Researcher: The target is an HDIG domain-containing metalloprotein from Peptostreptococcaceae.

Target sequence: MSNYLNTYIEEGINKLHVLKLGTFLHDIGKPDSMTLDETGRVHFTNHEKIGAQIIDNMGIKLELSTETYRLISKYVRYHMILLSLYKKNDLSRKELINVFNLVDEDTIGVIMLGYADIVSTVKLLGKSGEVSVLKTYMEYILTNYLYKSNYTHV

Starting minibinder sequence: SDEREEILEILPELIEEFEELKIINKKLFKKFSKKVKKLVKKYKSKDGDDDDKEKLPKKLSKLYEKFEKKVLAVVLKLLVEEEEKEEERRRR

The predicted pose of the binder on its target:
Amino acid sequence: MSNYLNTYIEEGINKLHVLKLGTFLHDIGKPDSMTLDETGRVHFTNHEKIGAQIIDNMGIKLELSTETYRLISKYVRYHMILLSLYKKNDLSRKELINVFNLVDEDTIGVIMLGYADIVSTVKLLGKSGEVSVLKTYMEYILTNYLYKSNYTHV
Amino acid sequence: SDEREEILEILPELIEEFEELKIINKKLFKKFSKKVKKLVKKYKSKDGDDDDKEKLPKKLSKLYEKFEKKVLAVVLKLLVEEEEKEEERRRR
Repeated sequence: MSNYLNTYIEEGINKLHVLKLGTFLHDIGKPDSMTLDETGRVHFTNHEKIGAQIIDNMGIKLELSTETYRLISKYVRYHMILLSLYKKNDLSRKELINVFNLVDEDTIGVIMLGYADIVSTVKLLGKSGEVSVLKTYMEYILTNYLYKSNYTHV
Repeated sequence: SDEREEILEILPELIEEFEELKIINKKLFKKFSKKVKKLVKKYKSKDGDDDDKEKLPKKLSKLYEKFEKKVLAVVLKLLVEEEEKEEERRRR
């Protein structure tokens, strides 16, 4: 198992467990089927931030450690990074440094979540769509993260 | 060996789990969103009695509590399943 995914953040909970919870919970603030209205309807503006706030409240109710629910919240907040880079067609050194500084040690988890989210969505829609470019983006980001000693981000 | 290769090896399994979780999420969110839309529409249309308008926040809160309980039940089930997988690995 990867060293990142096998990192325990509390007893019995490693980053793979948290990633799977993030996978399930990332839709909790995401507007994929609802219209937002301020008069009591579910809000989807800033859905990443709203989802993260919901996760923080749930973590308290489940008596999860602060480290655990904050990591879930981090995954939810940043799960769109891979798609954003893909849409901008921007894998420049400067942009990668910005991403690595933003999500730091959790770059692996955030990029894995973003990739799996898009691919599973494509598969559920019955599309044989081409995700090969997205896989190339993910692999390039992961490779550059793992050899990030070539980047300055003190 | 390489961290990158281990990540790439687990991705197909993770994608399959994502598909299953998305089906569950779509059912939960779709049911919840339909109930919210119907409830808000009922109280915003021409049934605007003052007592009915005051009831909307309480009814939305109860509906959200029910949704939250269903989400928590799925979260607890996922945590229990991971504990069972760890026990099975330890027995091997």

Modeller: Every structure and binding outcome here is a computed prediction, not a measurement.

Researcher: Do the binder swaps N25R and L78I disrupt association with the target?

Modeller: No, predicted association improves, and this becomes the parent sequence, the best so far on which trials build. In helix 1, N25 hydrogen-bonds to the backbone of target F24. The longer R25 also bonds to the backbone of target T23 and lies against D27 and I28, where the aspartate should suit its charge. In helix 2, I78 trades target F24 for K20 while keeping L21. Either swap could be responsible.

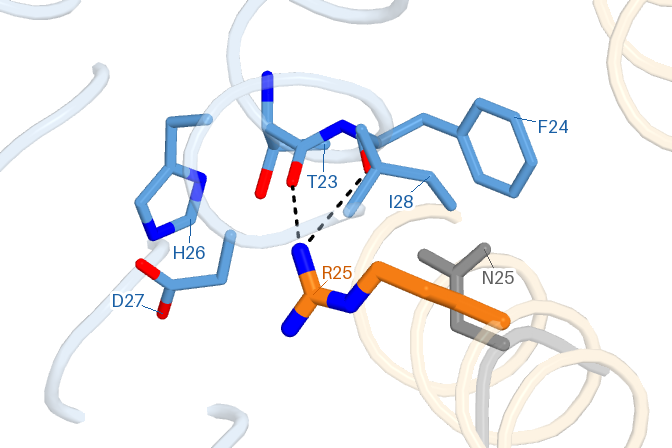
N25R beside target T23, F24, D27 and I28, with the old side chain gray, the new one orange and target residues blue. The close-ups each come from a single predicted structure, whose polar contacts are dashed; the text follows the consensus of the predictions, so the two can differ.

Researcher: Judge the I10R variant: does binding drop?

Modeller: No, predicted binding holds steady, and the parent sequence stays. Like isoleucine, arginine rests against target L5 and L16, presumably using its hydrocarbon stem. Its charge comes close to target K20 without evident cost.

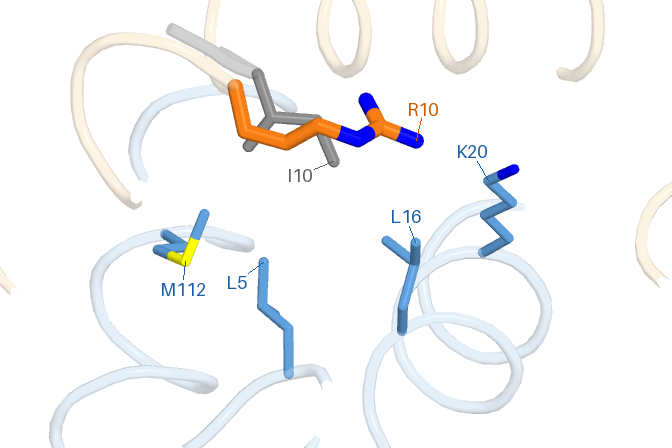
I10R with target L5, L16 and K20.

Researcher: What is the expected outcome of L11M with E68K?

Modeller: Likely comparable to the parent sequence, so neither is kept. In helix 1, methionine fills the same hydrophobic patch as leucine, formed by target M112, Y115 and M138. In helix 2, K68 gives up a hydrogen bond to target N57 and only grazes N57 and K61.

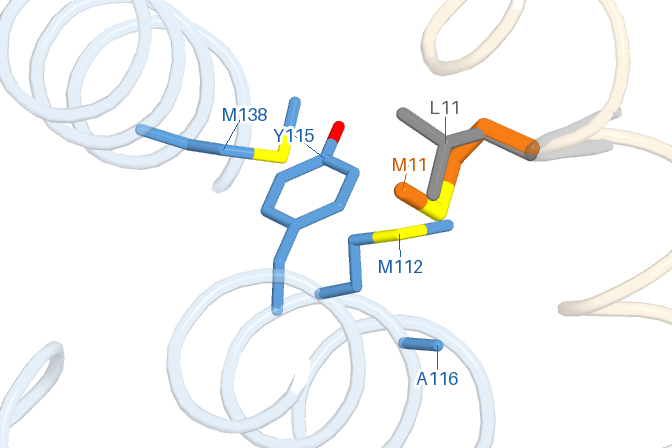
L11M with target M112, Y115 and M138.

Researcher: Does I15V give the target a stronger partner?

Modeller: No, an equivalent one is predicted, so I15 stays. Valine is a carbon smaller but still reaches target A116, V119, S120 and K123, which may explain the tolerance.

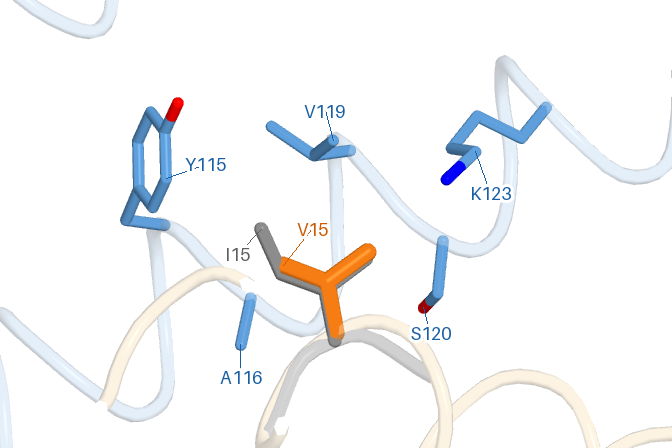
I15V with target A116, V119, S120 and K123.

Researcher: Do E6W and R89W disrupt association?

Modeller: No, modelled association is unaffected, and neither carries forward. Binder E6 touches target M1 and S2 and bonds to the S2 backbone, whereas tryptophan lies against target N3, L5 and N6. Binder E3 also loses its hold on target S2, so new packing may just offset lost bonds. Position 89, in helix 3, has no lasting target contact either way.

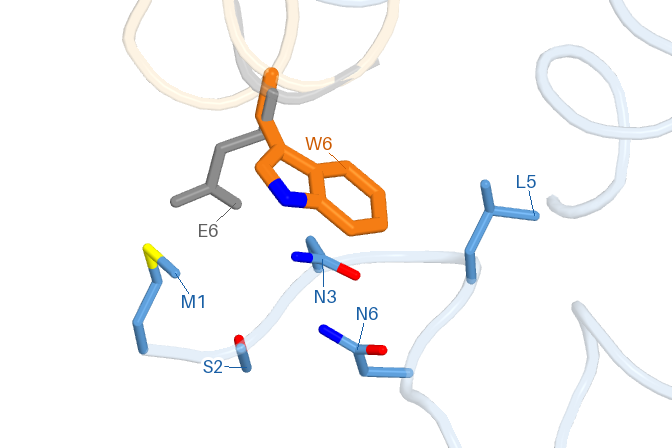
E6W with target M1, S2, N3, L5 and N6.

Researcher: Judge E17Q with E19K: does binding drop?

Modeller: No, it is predicted to hold steady, leaving the parent sequence unchanged. Q17 replaces a salt bridge to target K20 with a hydrogen bond. K19 loses the salt bridge to target K123 and the contact with L124, retaining only S120. These helix 1 charge pairs seem dispensable, perhaps because water competes for them.

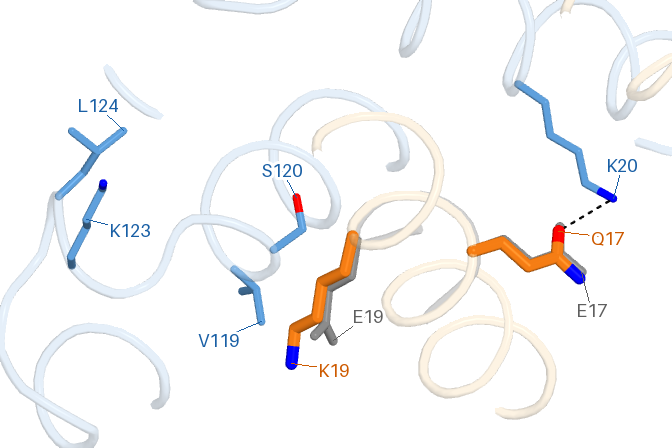
E19K and E17Q with target K20, S120, K123 and L124.

Researcher: How should F32Y with E83N compare with the parent sequence?

Modeller: Binding is likely improved, and both swaps join the parent sequence. Neither old residue has a lasting target contact. Y32, in helix 1, now rests on target P31, while N83, in the loop after helix 2, just brushes target G12. Binder F29 and E68 pick up target D27 and K61, though some other packing is lost. A ring against proline is plausibly favorable, but the trial cannot separate the swaps.

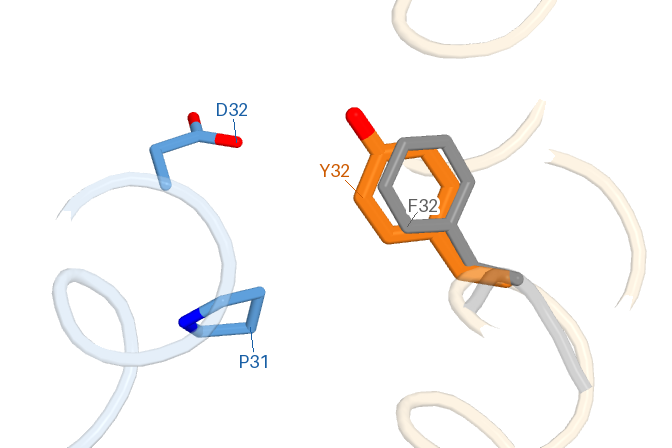
F32Y with target P31 and D32.

Researcher: Does K85P make a stronger partner?

Modeller: Yes, a stronger one is predicted, and P85 enters the parent sequence. Neither residue holds a steady contact with the target, so the effect looks indirect. Proline restricts the backbone and may settle this loop: nearby binder E81 gains a backbone hydrogen bond with target H17 and a salt bridge to K20. Binder F18 also regains contact with target D117.

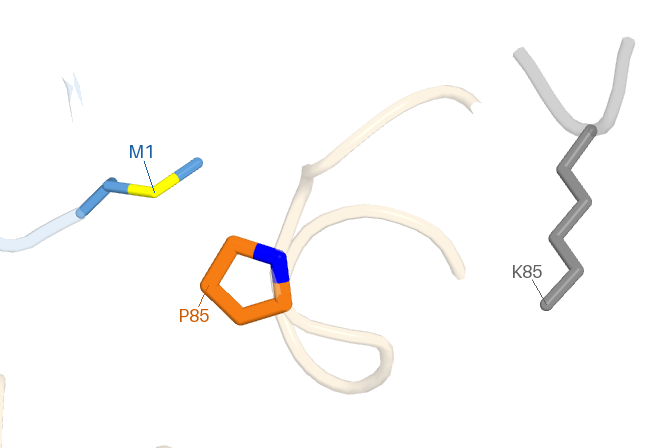
K85P with target M1, the old binder laid onto the new pose.

Researcher: Do F29I and V75I disrupt association?

Modeller: No, computed association is unaffected, and neither is adopted. In helix 1, the F29 ring spans target D27, I28 and P31, while isoleucine reaches only I28. In helix 2, I75 keeps target L21, F24 and L62 and exchanges L25 for M58, so it stays in hydrophobic surroundings.

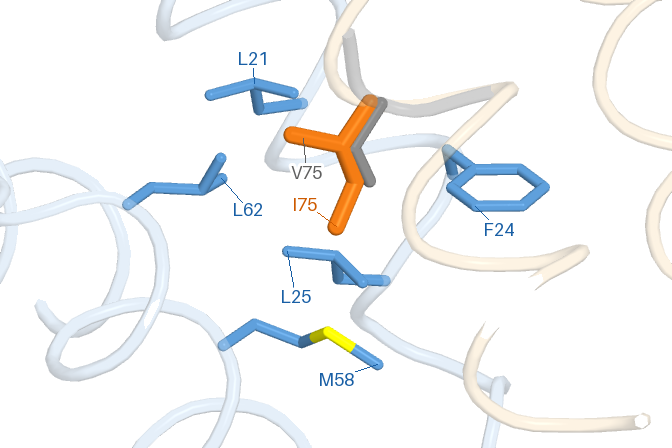
V75I with target L21, F24, L25, M58 and L62.

Researcher: Judge R4L: does binding drop?

Modeller: No, the prediction holds steady, and R4 stays. Near the start of helix 1, arginine forms a salt bridge with target E139, hydrogen-bonds to T143 and touches L146. Leucine gives these up for target L142, which binder I7 now meets too. Hydrophobic packing may compensate for the polar contacts.

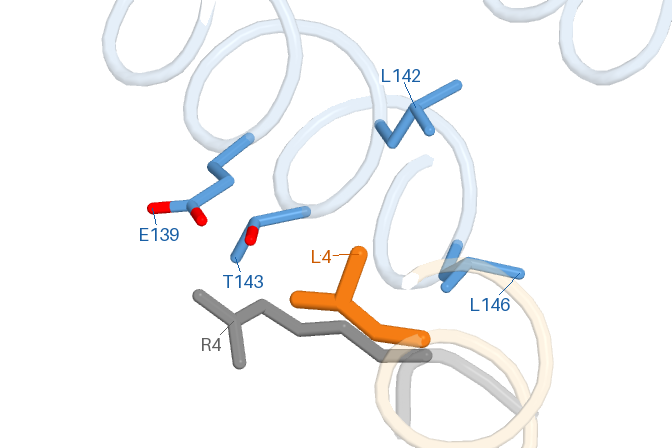
R4L with target E139, L142, T143 and L146.

Researcher: What do you expect from N83Q?

Modeller: Likely comparable binding, so N83 remains. In the current parent sequence, this loop asparagine touches target L16 and hydrogen-bonds to H17 and K20. The longer glutamine keeps no stable contact. That loss does not show in the outcome, suggesting those bonds contribute little.

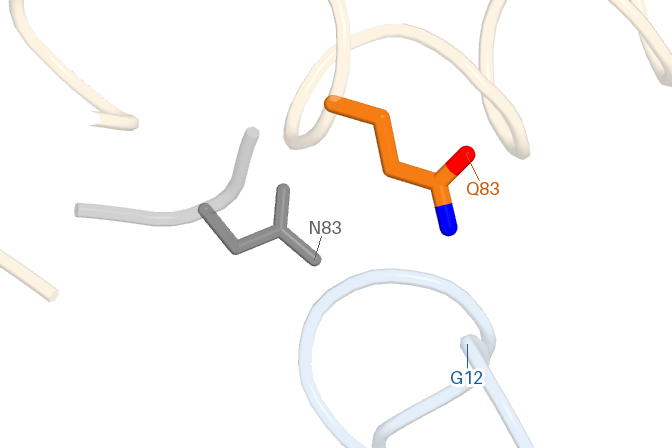
N83Q with target G12, the old binder laid onto the new pose.

Researcher: Does I10W with V75Y make a stronger partner?

Modeller: No, a far weaker one is predicted, and both are discarded. W10 adds target L16 to its contact with L5. But where V75 nestles among target L21, F24, L25 and L62, tyrosine touches only F24. The binder shifts, and its L14 and F18 lose target K20. Tyrosine may be too bulky and polar for a site that accepts isoleucine, though W10 could share the blame.

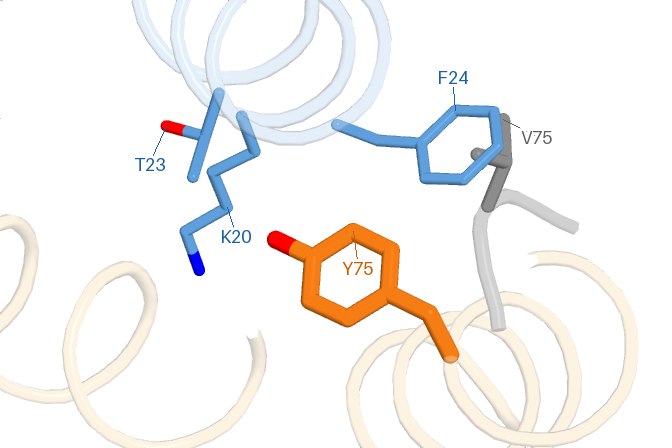
V75Y with target K20, T23 and F24, the old binder laid onto the new pose.

Researcher: Do I7L and I23L disrupt association?

Modeller: No, predicted association is unaffected, and the parent sequence stands. Both swaps in helix 1 preserve size and hydrophobicity. L7 keeps target I108 and M112 and adds S2 and L5, while L23 rests on target L124 just as isoleucine does.

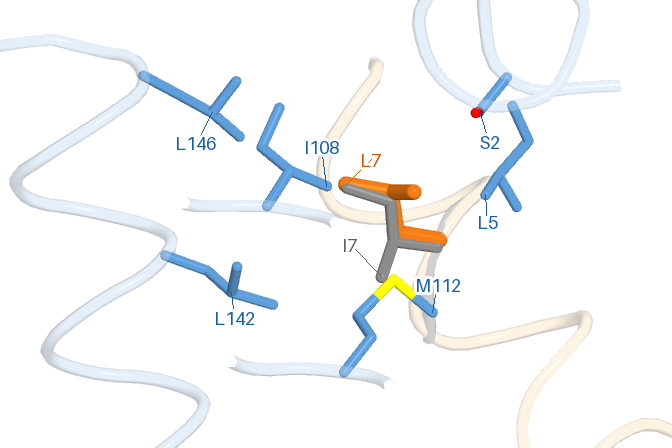
I7L with target S2, L5, I108 and M112.

Researcher: Judge F18L with I78K: does binding drop?

Modeller: Yes, predicted binding drops sharply, so neither is kept. The F18 ring in helix 1 contacts target K20, T23, L113, A116 and D117, and the smaller leucine loses K20 and L113. I78 lies against target K20, L21 and F24, but lysine retains only F24. The pose moves, and binder R4 loses its bond to target T143. An underfilled site at 18, a charge placed near hydrophobic residues and another lysine at 78, or both could explain it.

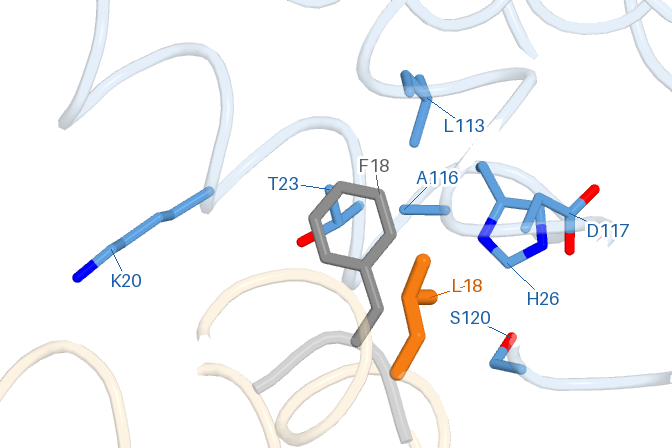
F18L with target K20, T23, L113, A116 and D117.

Researcher: What is the expected outcome of Y64F with V75I?

Modeller: Likely comparable to the parent sequence, which stays. In helix 2, losing the hydroxyl takes residue 64 from target D32 to the hydrophobic I54. I75 keeps target L21, L25 and L62 but loses F24. Again, one extra carbon seems to fit there.

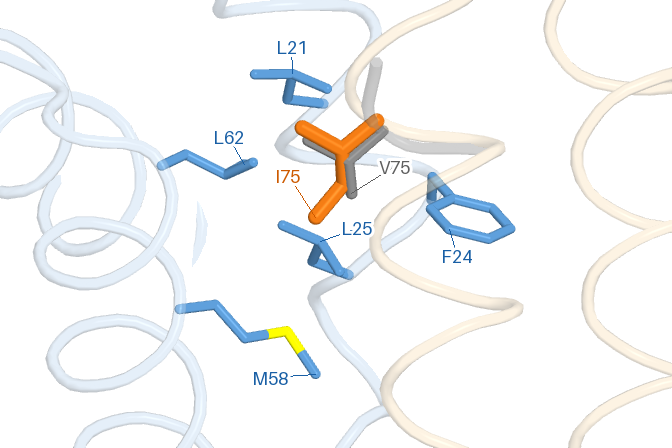
V75I with target L21, F24, L25, M58 and L62.

Researcher: Does Y64F alone make a stronger partner?

Modeller: No, an equivalent one is predicted, so Y64 stays. The ring again exchanges target D32 for I54. Binder L79 and E82 gain contact with target H17, while binder E81 loses its bonds to H17 and K20. The hydroxyl appears optional, and this result suggests that V75I is roughly neutral too.

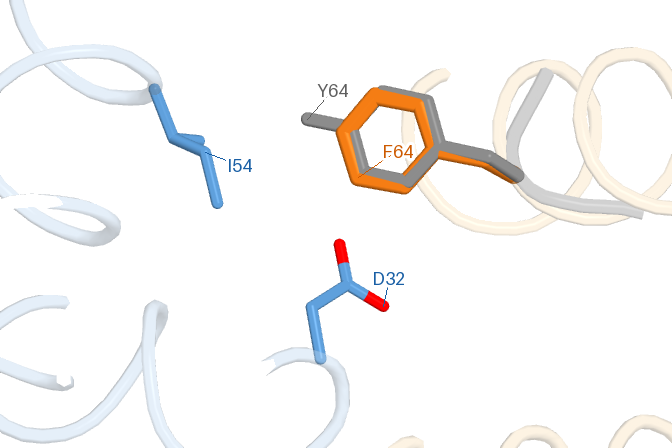
Y64F with target D32 and I54.

Researcher: Does I7L alone disrupt association?

Modeller: No, modelled association is unaffected, and I7 stays. Leucine again adds target S2 and L5 to I108 and M112, and binder N83 gains a hydrogen bond to the backbone of target G12. Additional contacts need not improve the prediction.

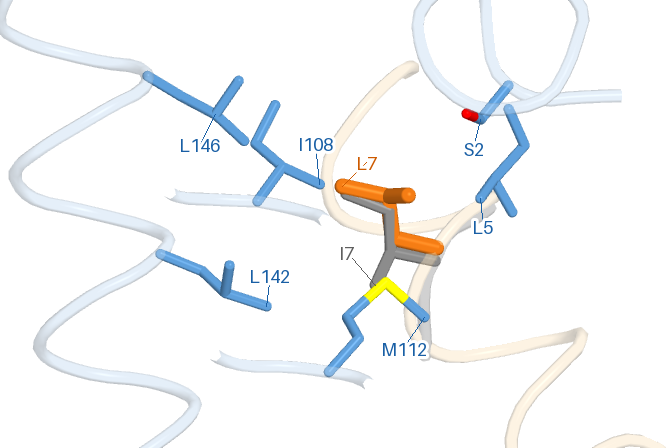
I7L with target S2, L5, I108 and M112.

Researcher: Judge L79F: does binding drop?

Modeller: Yes, it is predicted to drop, so L79 stays. At the end of helix 2, leucine fits against target I13, L21 and L64. Phenylalanine keeps I13 and L21 but trades L64 for H17, and binder E81 loses its bonds to target H17 and K20. Those bonds also vanish with Y64F at no apparent cost, so a poor fit of the larger, flat ring is the likelier explanation.

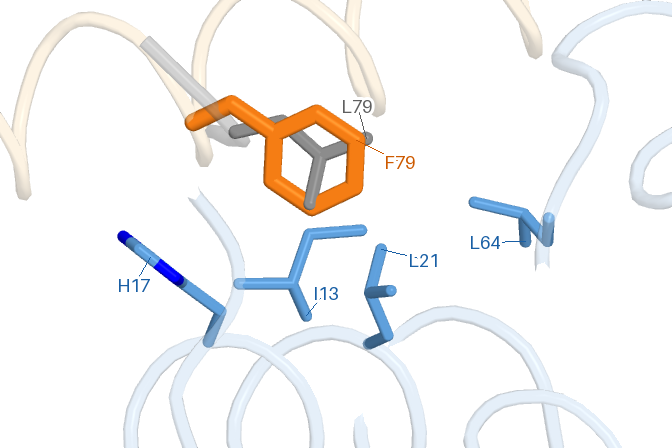
L79F with target I13, H17, L21 and L64.

Researcher: Which design is best overall?

Modeller: The one carrying N25R, L78I, F32Y, E83N and K85P. It is predicted to bind far better than the starting design, with a confidently modelled interface.

Final sequence: SDEREEILEILPELIEEFEELKIIRKKLFKKYSKKVKKLVKKYKSKDGDDDDKEKLPKKLSKLYEKFEKKVLAVVLKILVEENEPEEERRRR

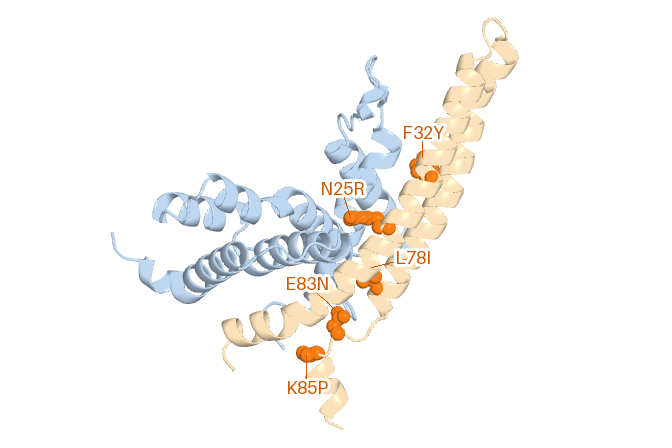
The final complex, with the target pale blue, the binder pale orange and side chains that differ from the start shown as orange spheres.

Researcher: What does this target want from a binder?

Modeller: The predictions favor two helices presenting well-fitted hydrophobic side chains. On helix 1, binder positions 7, 11 and 15 cover the target surface from I108 to S120, along with M138, and accept similar aliphatic replacements. Phenylalanine at 18 spans target T23, L113 and A116. On helix 2, the predictions favor valine or isoleucine at 75, isoleucine at 78 and leucine at 79, clustered around target L21 and F24.

Around this core, they favor arginine at binder 25 near target D27 and tyrosine at 32 against target P31, though each arrives with a companion swap. Binder K22 pairs with target D117 but is untested. Proline at binder 85 is the only swap shown to help on its own, probably by shaping the loop. The salt bridges from binder 4, 17 and 19 appear replaceable.

The predictions argue against phenylalanine at 79, against large aromatics at 10 and 75 together, and against shrinking F18 while putting lysine at 78. In the hydrophobic core, they favor fit over added bulk.